# Side-chain replacements in a minibinder against a CENP-V/GFA domain

The surface covered by the binder combined strands, a helical segment and flanking loops of a CENP-V/GFA domain-containing protein from Agaricomycotina. It presented aliphatic and aromatic side chains alongside glutamines and charged residues.

Target sequence: MPHQGSCLCGQTKITIASDQQQQLICHCLDCRQTSGSAFATNAIVLQKDVTITGPIKTYESKAATGNIVTRVFCGICGSAISHKSAYFGDKQAVQTGNFADFAKIPFLAEIFIKDRWTGLAPIEGAAQVQANP

Starting sequence of the 85-residue minibinder: SSELSEEERDGLLLYALINFIDNPPAINASDAAVRRHVDRIFQSEKFRKKAREIVGEGVSEKDFEQKLELAKEEVLRIIRNFKKQ

This is the structural model for those sequences.
Amino acid sequence: MPHQGSCLCGQTKITIASDQQQQLICHCLDCRQTSGSAFATNAIVLQKDVTITGPIKTYESKAATGNIVTRVFCGICGSAISHKSAYFGDKQAVQTGNFADFAKIPFLAEIFIKDRWTGLAPIEGAAQVQANP
Amino acid sequence: SSELSEEERDGLLLYALINFIDNPPAINASDAAVRRHVDRIFQSEKFRKKAREIVGEGVSEKDFEQKLELAKEEVLRIIRNFKKQ
Repeated sequence: MPHQGSCLCGQTKITIASDQQQQLICHCLDCRQTSGSAFATNAIVLQKDVTITGPIKTYESKAATGNIVTRVFCGICGSAISHKSAYFGDKQAVQTGNFADFAKIPFLAEIFIKDRWTGLAPIEGAAQVQANP
Repeated sequence: SSELSEEERDGLLLYALINFIDNPPAINASDAAVRRHVDRIFQSEKFRKKAREIVGEGVSEKDFEQKLELAKEEVLRIIRNFKKQ
């Protein structure tokens, strides 16, 4: 079933045309700063399956690997929407906090686990991975 | 050596999991179907190009293939454990 999401103000809408069965937690600083949280939750989705409409803006930064990362956010309310780079190829990371139905979708893995805040426990059943994109 | 360093393991594992997408077998797919999907990822040109960057250009083709097999088996174990949820 398709997934429908929206930003805080409702003016940016996101559709994922494929049925998503897992998501990832990223603890890295970039994901924390762009989400305003201790971590981000992401679905890795084929770009052809993602439709984003509305008043978006982008920000480019350089990952530790040297890849340029493009982050998409709502230009009105600032909600983080997605990010992509050459690392992701034909996919992008979609921030799942904008989708109510992702509350029921389990976590396959946590990444950047050395950056996990000390007050958080590892998610049971999720793979624990340090490597970064 | 054909063993995986922690850095090699983490890099290969992350990239494989990112390429293990929702386009694969259904949630209740057999272990064989999951293995076929993971095999396709590990055989892909895109994955293998990235994997060579992770393990280094000085690694022999034999050692490279052995490192990929070790990483693949760990990915399969992760997915199996995930499906038991």

In the starting design, binder helix 1 lay across target I44, Y87, L108 and I111, helix 3 approached target Y87 and D90, and helix 4 met the target loop from P106 to L108. Every structure here was predicted, and every statement about binding was computed from those models rather than measured. Each round tested one replacement in the binder against the reference, meaning the best design up to that point.

## 1. D10I

With D10I, in helix 1, the binder was predicted to bind much more weakly. D10 had rested against target V129, Q130 and A131, whereas the variant could not be placed reliably on the target, leaving no contacts to compare. A hydrophobic side chain may have been unsuitable here. The starting design remained the reference.

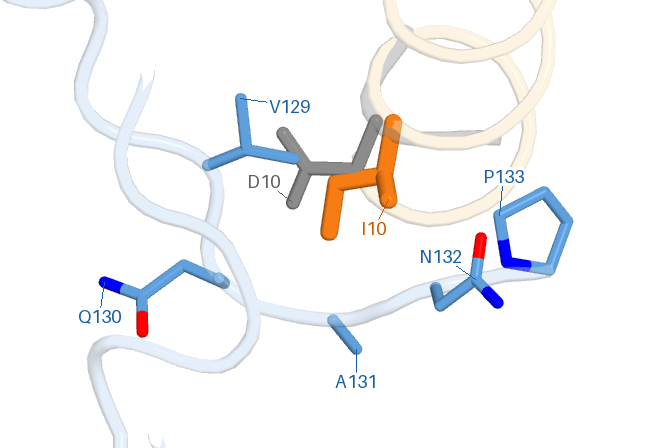
D10I beside target V129 to P133, with the old side chain in gray, the new one in orange and target residues in blue. Each close-up shows one of several predicted models, with close polar atoms joined by dashes; only those that persist from model to model count as bonds in the text.

## 2. F82Y

The helix 4 replacement F82Y was predicted to diminish binding and was set aside. Tyrosine kept the contacts of phenylalanine with target Q22, P106, F107 and L108 and added a hydrogen bond to the backbone of target Q21, while binder D10 gained one to the backbone of target Q130. These gains did not explain the result, although stripping water from the hydroxyl may have carried a cost.

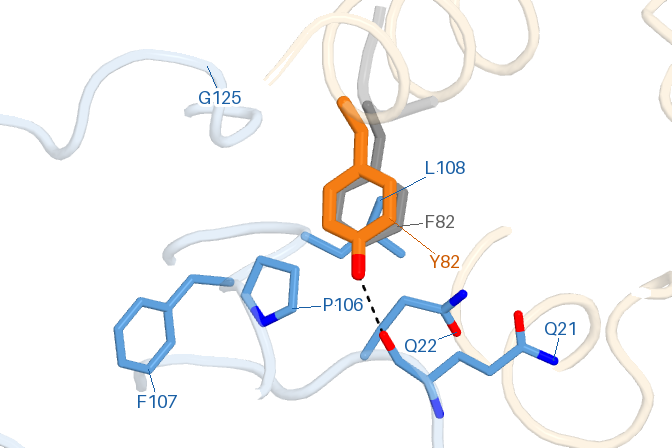
F82Y with target Q21, Q22, P106, F107 and L108.

## 3. K46E

Reversing a charge in helix 3 through K46E was predicted to boost binding. K46 had formed a salt bridge with target D90, while E46 had no persistent partner in this model. Elsewhere, binder L14 exchanged target P133 for Y87, and binder Q85 reached target G125. The benefit may therefore have come from a shift in how the binder sat. This variant became the reference.

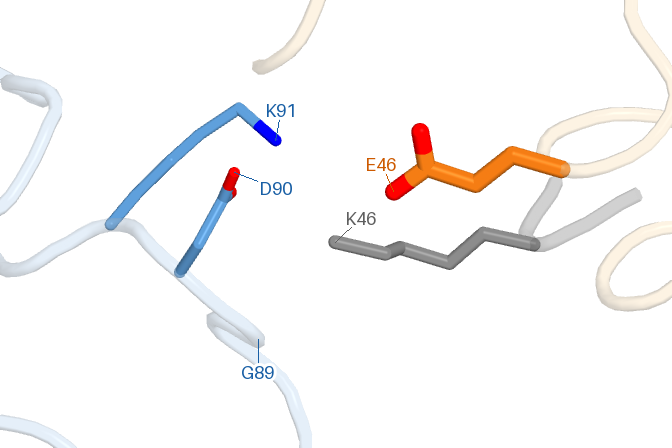
K46E near target G89, D90 and K91.

## 4. E6H

E6H, early in helix 1, left predicted binding essentially unchanged and was not retained. The glutamate had only grazed target Q130, and histidine made no lasting contact, as expected of a position at the margin of the interface.

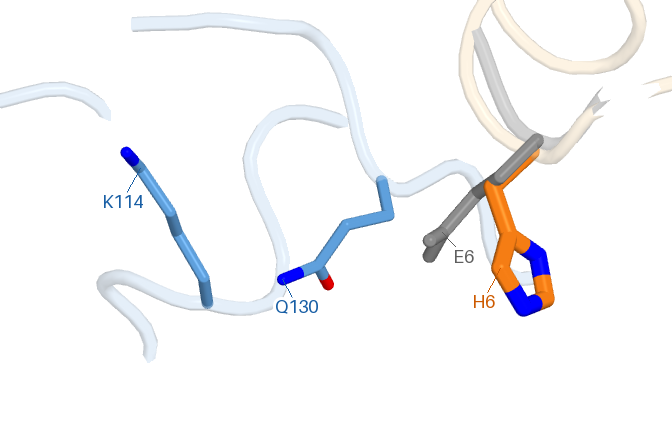
E6H with target K114 and Q130.

## 5. D10L

The D10L variant was predicted to bind far more weakly and was discarded. Binder D10 lay against target Q130 in the reference, but with leucine no dependable arrangement of the complex emerged. Since leucine and isoleucine branch differently, their shared lack of polarity seemed a likelier cause than one particular shape.

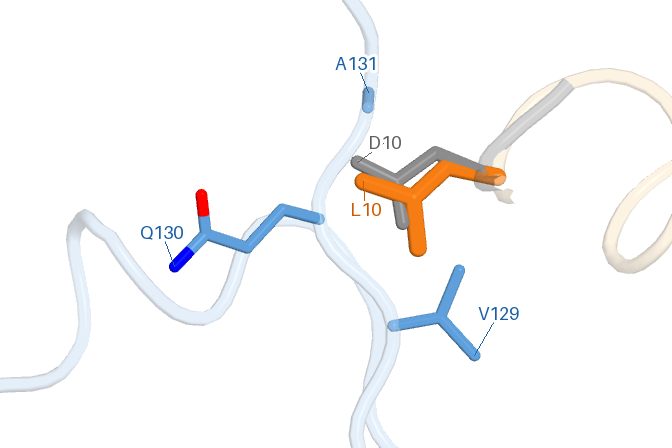
D10L beside target V129, Q130 and A131.

## 6. D22A

D22A, near the end of helix 1, was predicted to boost binding greatly. The aspartate had hydrogen-bonded to the backbone of target L46 and touched target K91. Alanine gave up that bond and settled against target I44 and K91. In addition, binder I18 met K91, binder N19 formed a hydrogen bond to it, and binder D10 reached target V129, although binder Q85 lost a hydrogen bond to the backbone of target G125.

A methyl group probably let the helix fit closely against these strands without burying a carboxylate beside hydrophobic residues. The new reference carried both K46E and D22A.

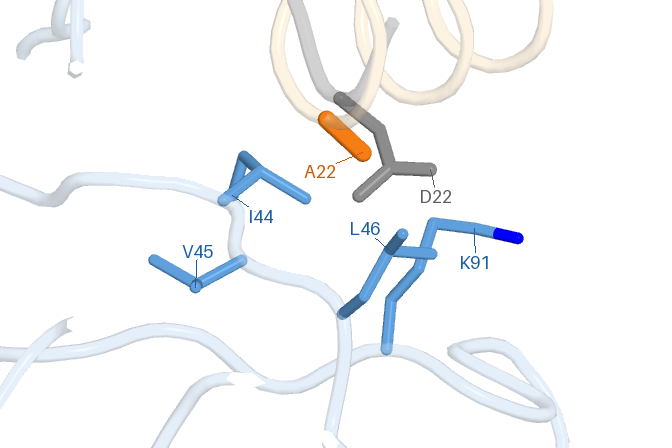
D22A with target I44, V45, L46 and K91.

## 7. I18S

After the helix 1 replacement I18S, the binder was predicted to bind more weakly, so isoleucine stayed. It had spanned target I44, Y87 and K91, of which serine reached only I44. New contacts of binder L14 with target N132 and binder A22 with target L46 apparently did not make up for the lost nonpolar bulk.

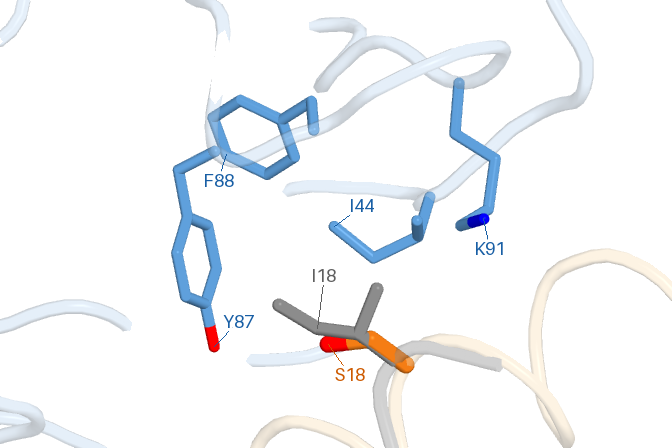
I18S among target I44, Y87, F88 and K91.

## 8. A22R

A22R was predicted to diminish binding sharply and was rejected. Alanine had fitted against target I44 and K91, whereas arginine found no stable contact. Binder I18 also parted from I44, and hydrogen bonds from binder N19 to K91 and from the binder P25 backbone to target Q21 disappeared. The long, charged side chain plausibly displaced this part of the binder.

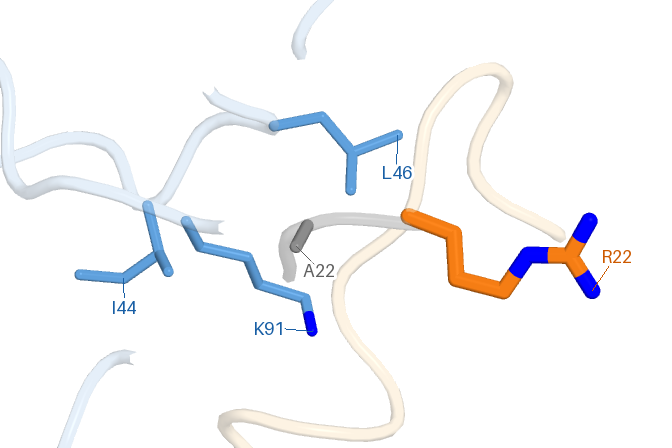
A22R with target I44, L46 and K91.

## 9. A22K

With A22K, the design was predicted to bind much more weakly, and alanine remained. Lysine touched target L46 and K91 instead of I44 and K91, bringing like charges together. The hydrogen bonds of binder N19 and P25 were again lost, along with the contact between binder P24 and target Q21. Crowding and repulsion probably both contributed.

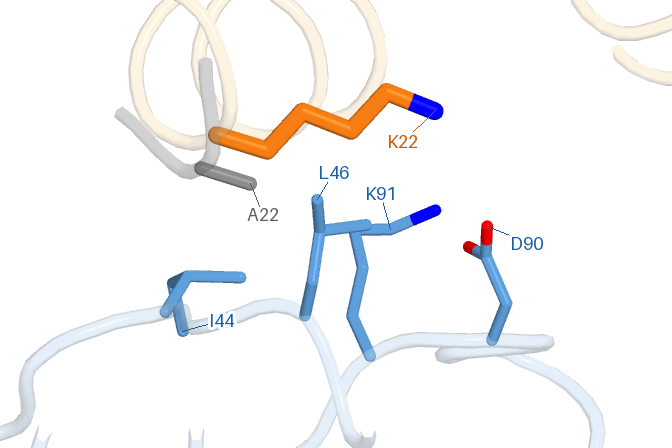
A22K near target I44, L46, D90 and K91.

## 10. R9H

Predicted binding held steady with R9H in helix 1, and the reference stood. Arginine had merely brushed target Q128, and histidine had no consistent partner. Binder D10 lost its contact with target V129, which thus appeared dispensable.

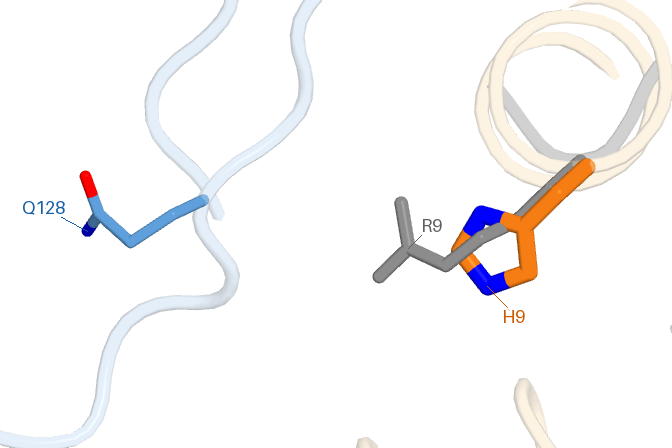
R9H beside target Q128.

## 11. Q85F

At the binder's C-terminus, Q85F made no appreciable difference to predicted binding and was not kept. Glutamine had lain against target G125, and phenylalanine reached E124 as well. This acidic loop probably offered little hydrophobic surface to reward an aromatic ring.

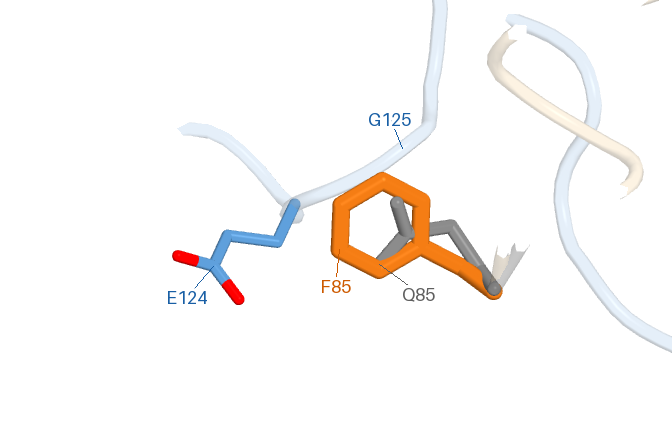
Q85F with target E124 and G125.

## 12. D10Q

The D10Q variant was predicted to bind about as tightly as the reference, which was retained. Glutamine preserved the contacts with target V129 and Q130 and added a hydrogen bond to the Q130 backbone. Set beside the isoleucine and leucine variants, this suggested that the position needed polarity but not a negative charge.

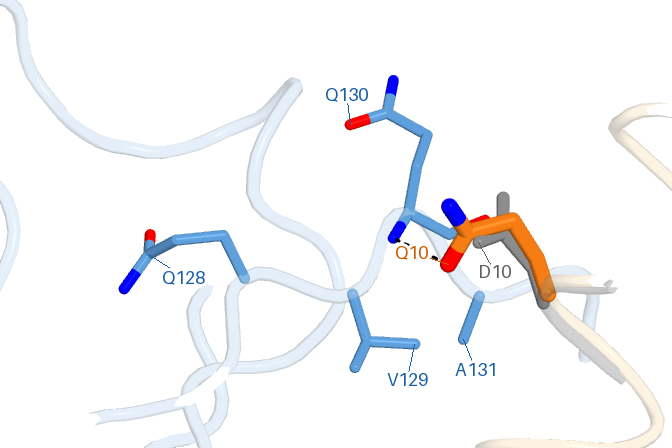
D10Q alongside target Q128 to A131.

## 13. I27R

I27R, in the loop after helix 1, was neutral for predicted binding and was not adopted. Like isoleucine, arginine touched target Q21, and it added a salt bridge with target D19 and a hydrogen bond to the backbone of target Q20. Competition from water and the cost of ordering a flexible side chain may have cancelled these gains.

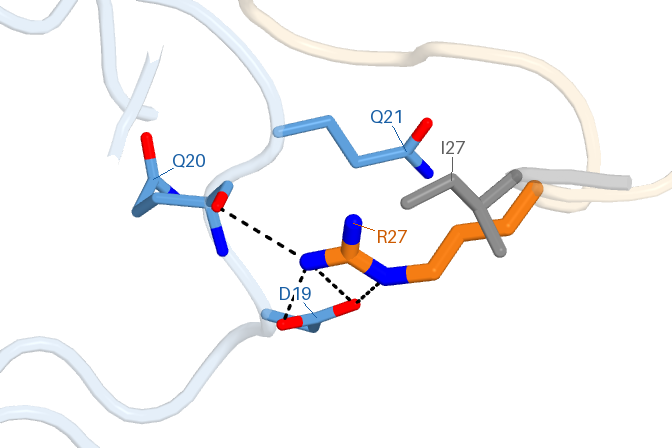
I27R with target D19, Q20 and Q21.

## 14. Y15F

Removing a hydroxyl from helix 1 through Y15F left predicted binding much as before. Both rings rested on target Y87, implying that the hydroxyl contributed little. The reference kept its tyrosine.

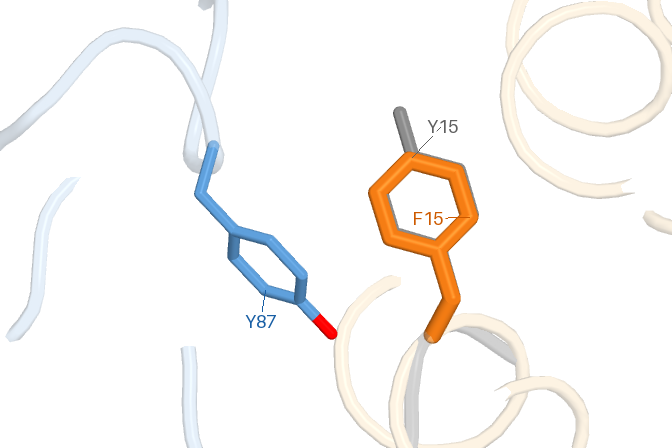
Y15F beside target Y87.

## 15. Q85S

Q85S was predicted neither to boost nor to diminish binding, and was not carried forward. Serine only skimmed target E124 and G125, where glutamine had sat against G125. With large and small residues both tolerated, the terminal side chain seemed to matter little.

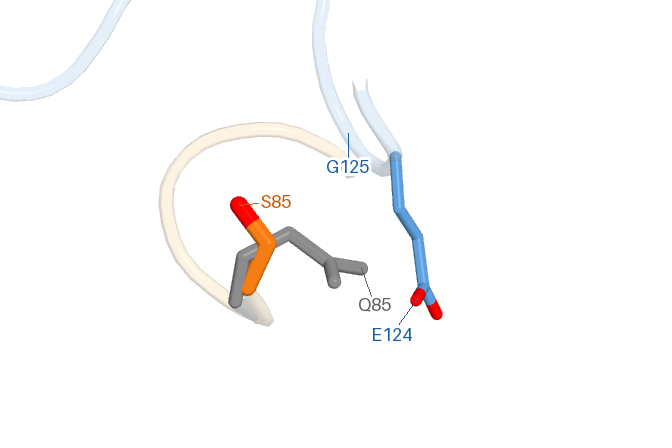
Q85S near target E124 and G125.

## 16. Q43S

In helix 2, Q43S had no evident effect on predicted binding, and the reference was unchanged. Neither glutamine nor serine engaged the target consistently, so shortening the side chain removed nothing from the interface.

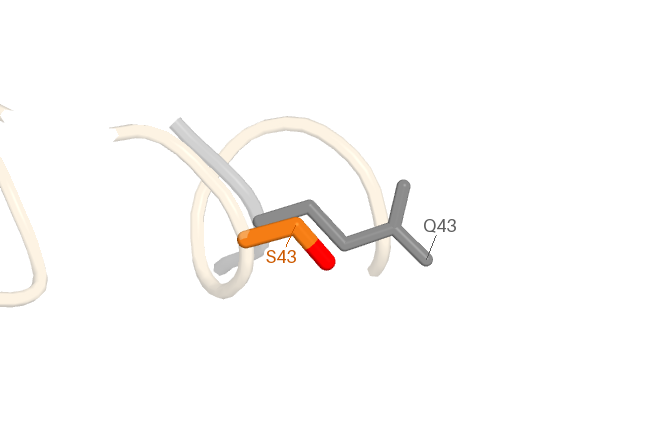
Q43S, with no target residue near enough to be drawn.

## 17. I21E

The helix 1 replacement I21E was predicted to diminish binding and was dropped. Isoleucine had nestled among target Q22, L24, I44 and L108. Glutamate lost L108 but added Q23, A43 and a hydrogen bond to the I44 backbone. Meanwhile, binder N19 lost its bond to target K91, and binder P24 and P25 lost their hold on target Q21. A charge probably suited this largely hydrophobic patch poorly.

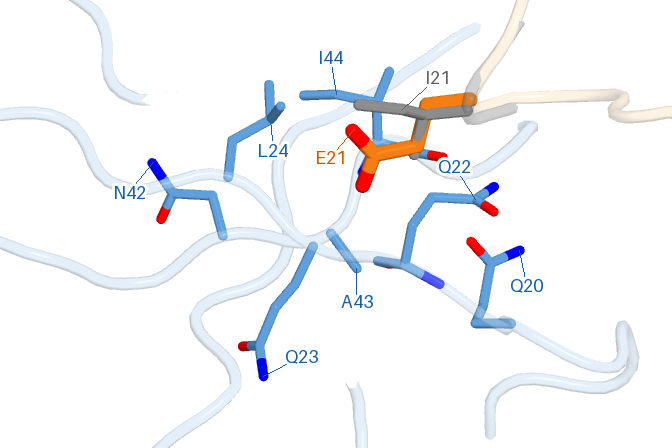
I21E among target Q22, Q23, L24, A43 and I44.

## 18. F82S

With F82S, predicted binding stayed about level, and the reference kept phenylalanine. The ring had covered target Q22, P106, F107 and L108, while serine scarcely reached Q22, L108 and G125. Other contacts may have compensated: binder K50 met target Y87, binder I78 met target L108, and binder Q85 moved from target G125 to P106. The earlier tyrosine penalty thus seemed specific to that larger, hydroxyl-bearing ring.

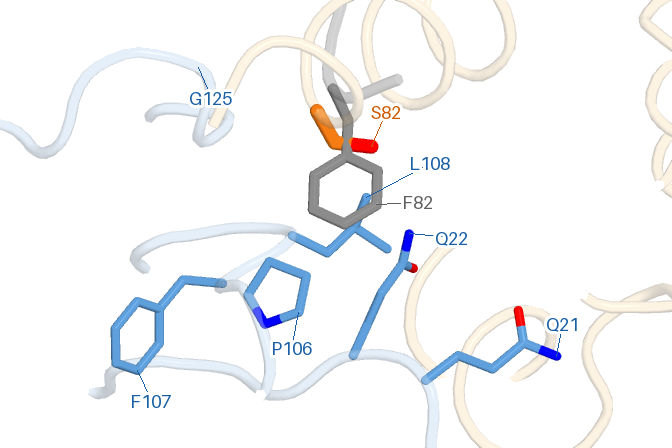
F82S with target Q22, P106, F107, L108 and G125.

## 19. I21N

The I21N variant was predicted to bind more weakly and was not retained. Asparagine kept target Q22 and I44 and hydrogen-bonded to the I44 backbone, but lost L24 and L108. Although binder F20 gained target Q22, binder L14 left target Y87, and binder P24 and P25 lost their interactions with target Q21. Because a neutral amide also fell short, the loss of hydrophobic packing explained both replacements at position 21 better than charge alone.

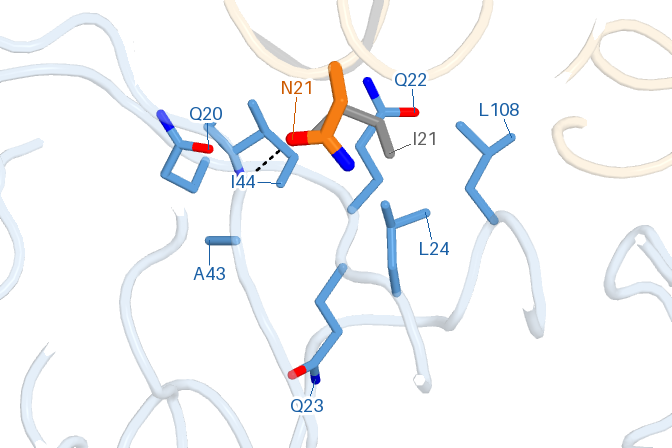
I21N among target Q22, L24, I44 and L108.

## The best design and what the target favored

The best design in the series carried K46E and D22A and was predicted to bind much more tightly than the start. In its final model, binder E46 formed a salt bridge with target K91 while lying near the like-charged target D90. That bridge had not been evident in round 3, so it could not safely explain the gain there.

Final sequence: SSELSEEERDGLLLYALINFIANPPAINASDAAVRRHVDRIFQSEEFRKKAREIVGEGVSEKDFEQKLELAKEEVLRIIRNFKKQ

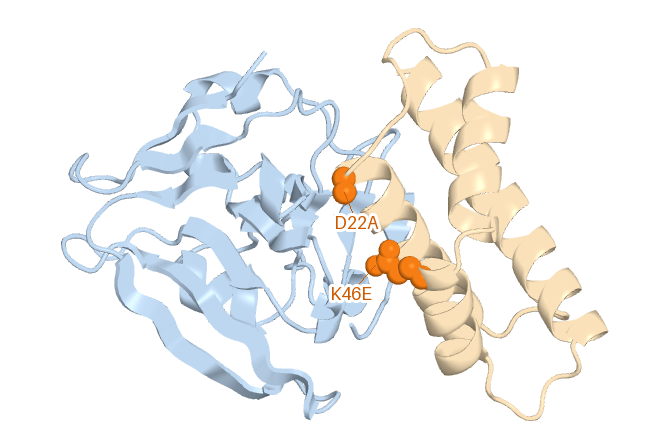
The whole final complex, with the target in pale blue, the binder in pale orange and the side chains that differ from the start as orange spheres.

The predictions favored an interface carried by binder helix 1. They preferred hydrophobic bulk at position 18, against target I44, Y87 and K91, and at position 21, against target L24, I44 and L108. Position 22 did best with small, nonpolar alanine, and position 10 with a polar residue, aspartate or glutamine. In helix 3, glutamate was preferred to lysine at position 46. Binder L14, L17, N19, P24, P25 and I78 also contacted the target but were not varied, while positions 6, 9, 15, 27, 43 and 85 tolerated the replacements tried.

The models argued against large aliphatic residues at binder position 10, polar ones at 18 and 21, charged ones at 22, and tyrosine at 82, even though serine was accepted there. Added hydrogen bonds or salt bridges did not by themselves assure tighter predicted binding, which appeared to depend more on a close nonpolar fit around target I44.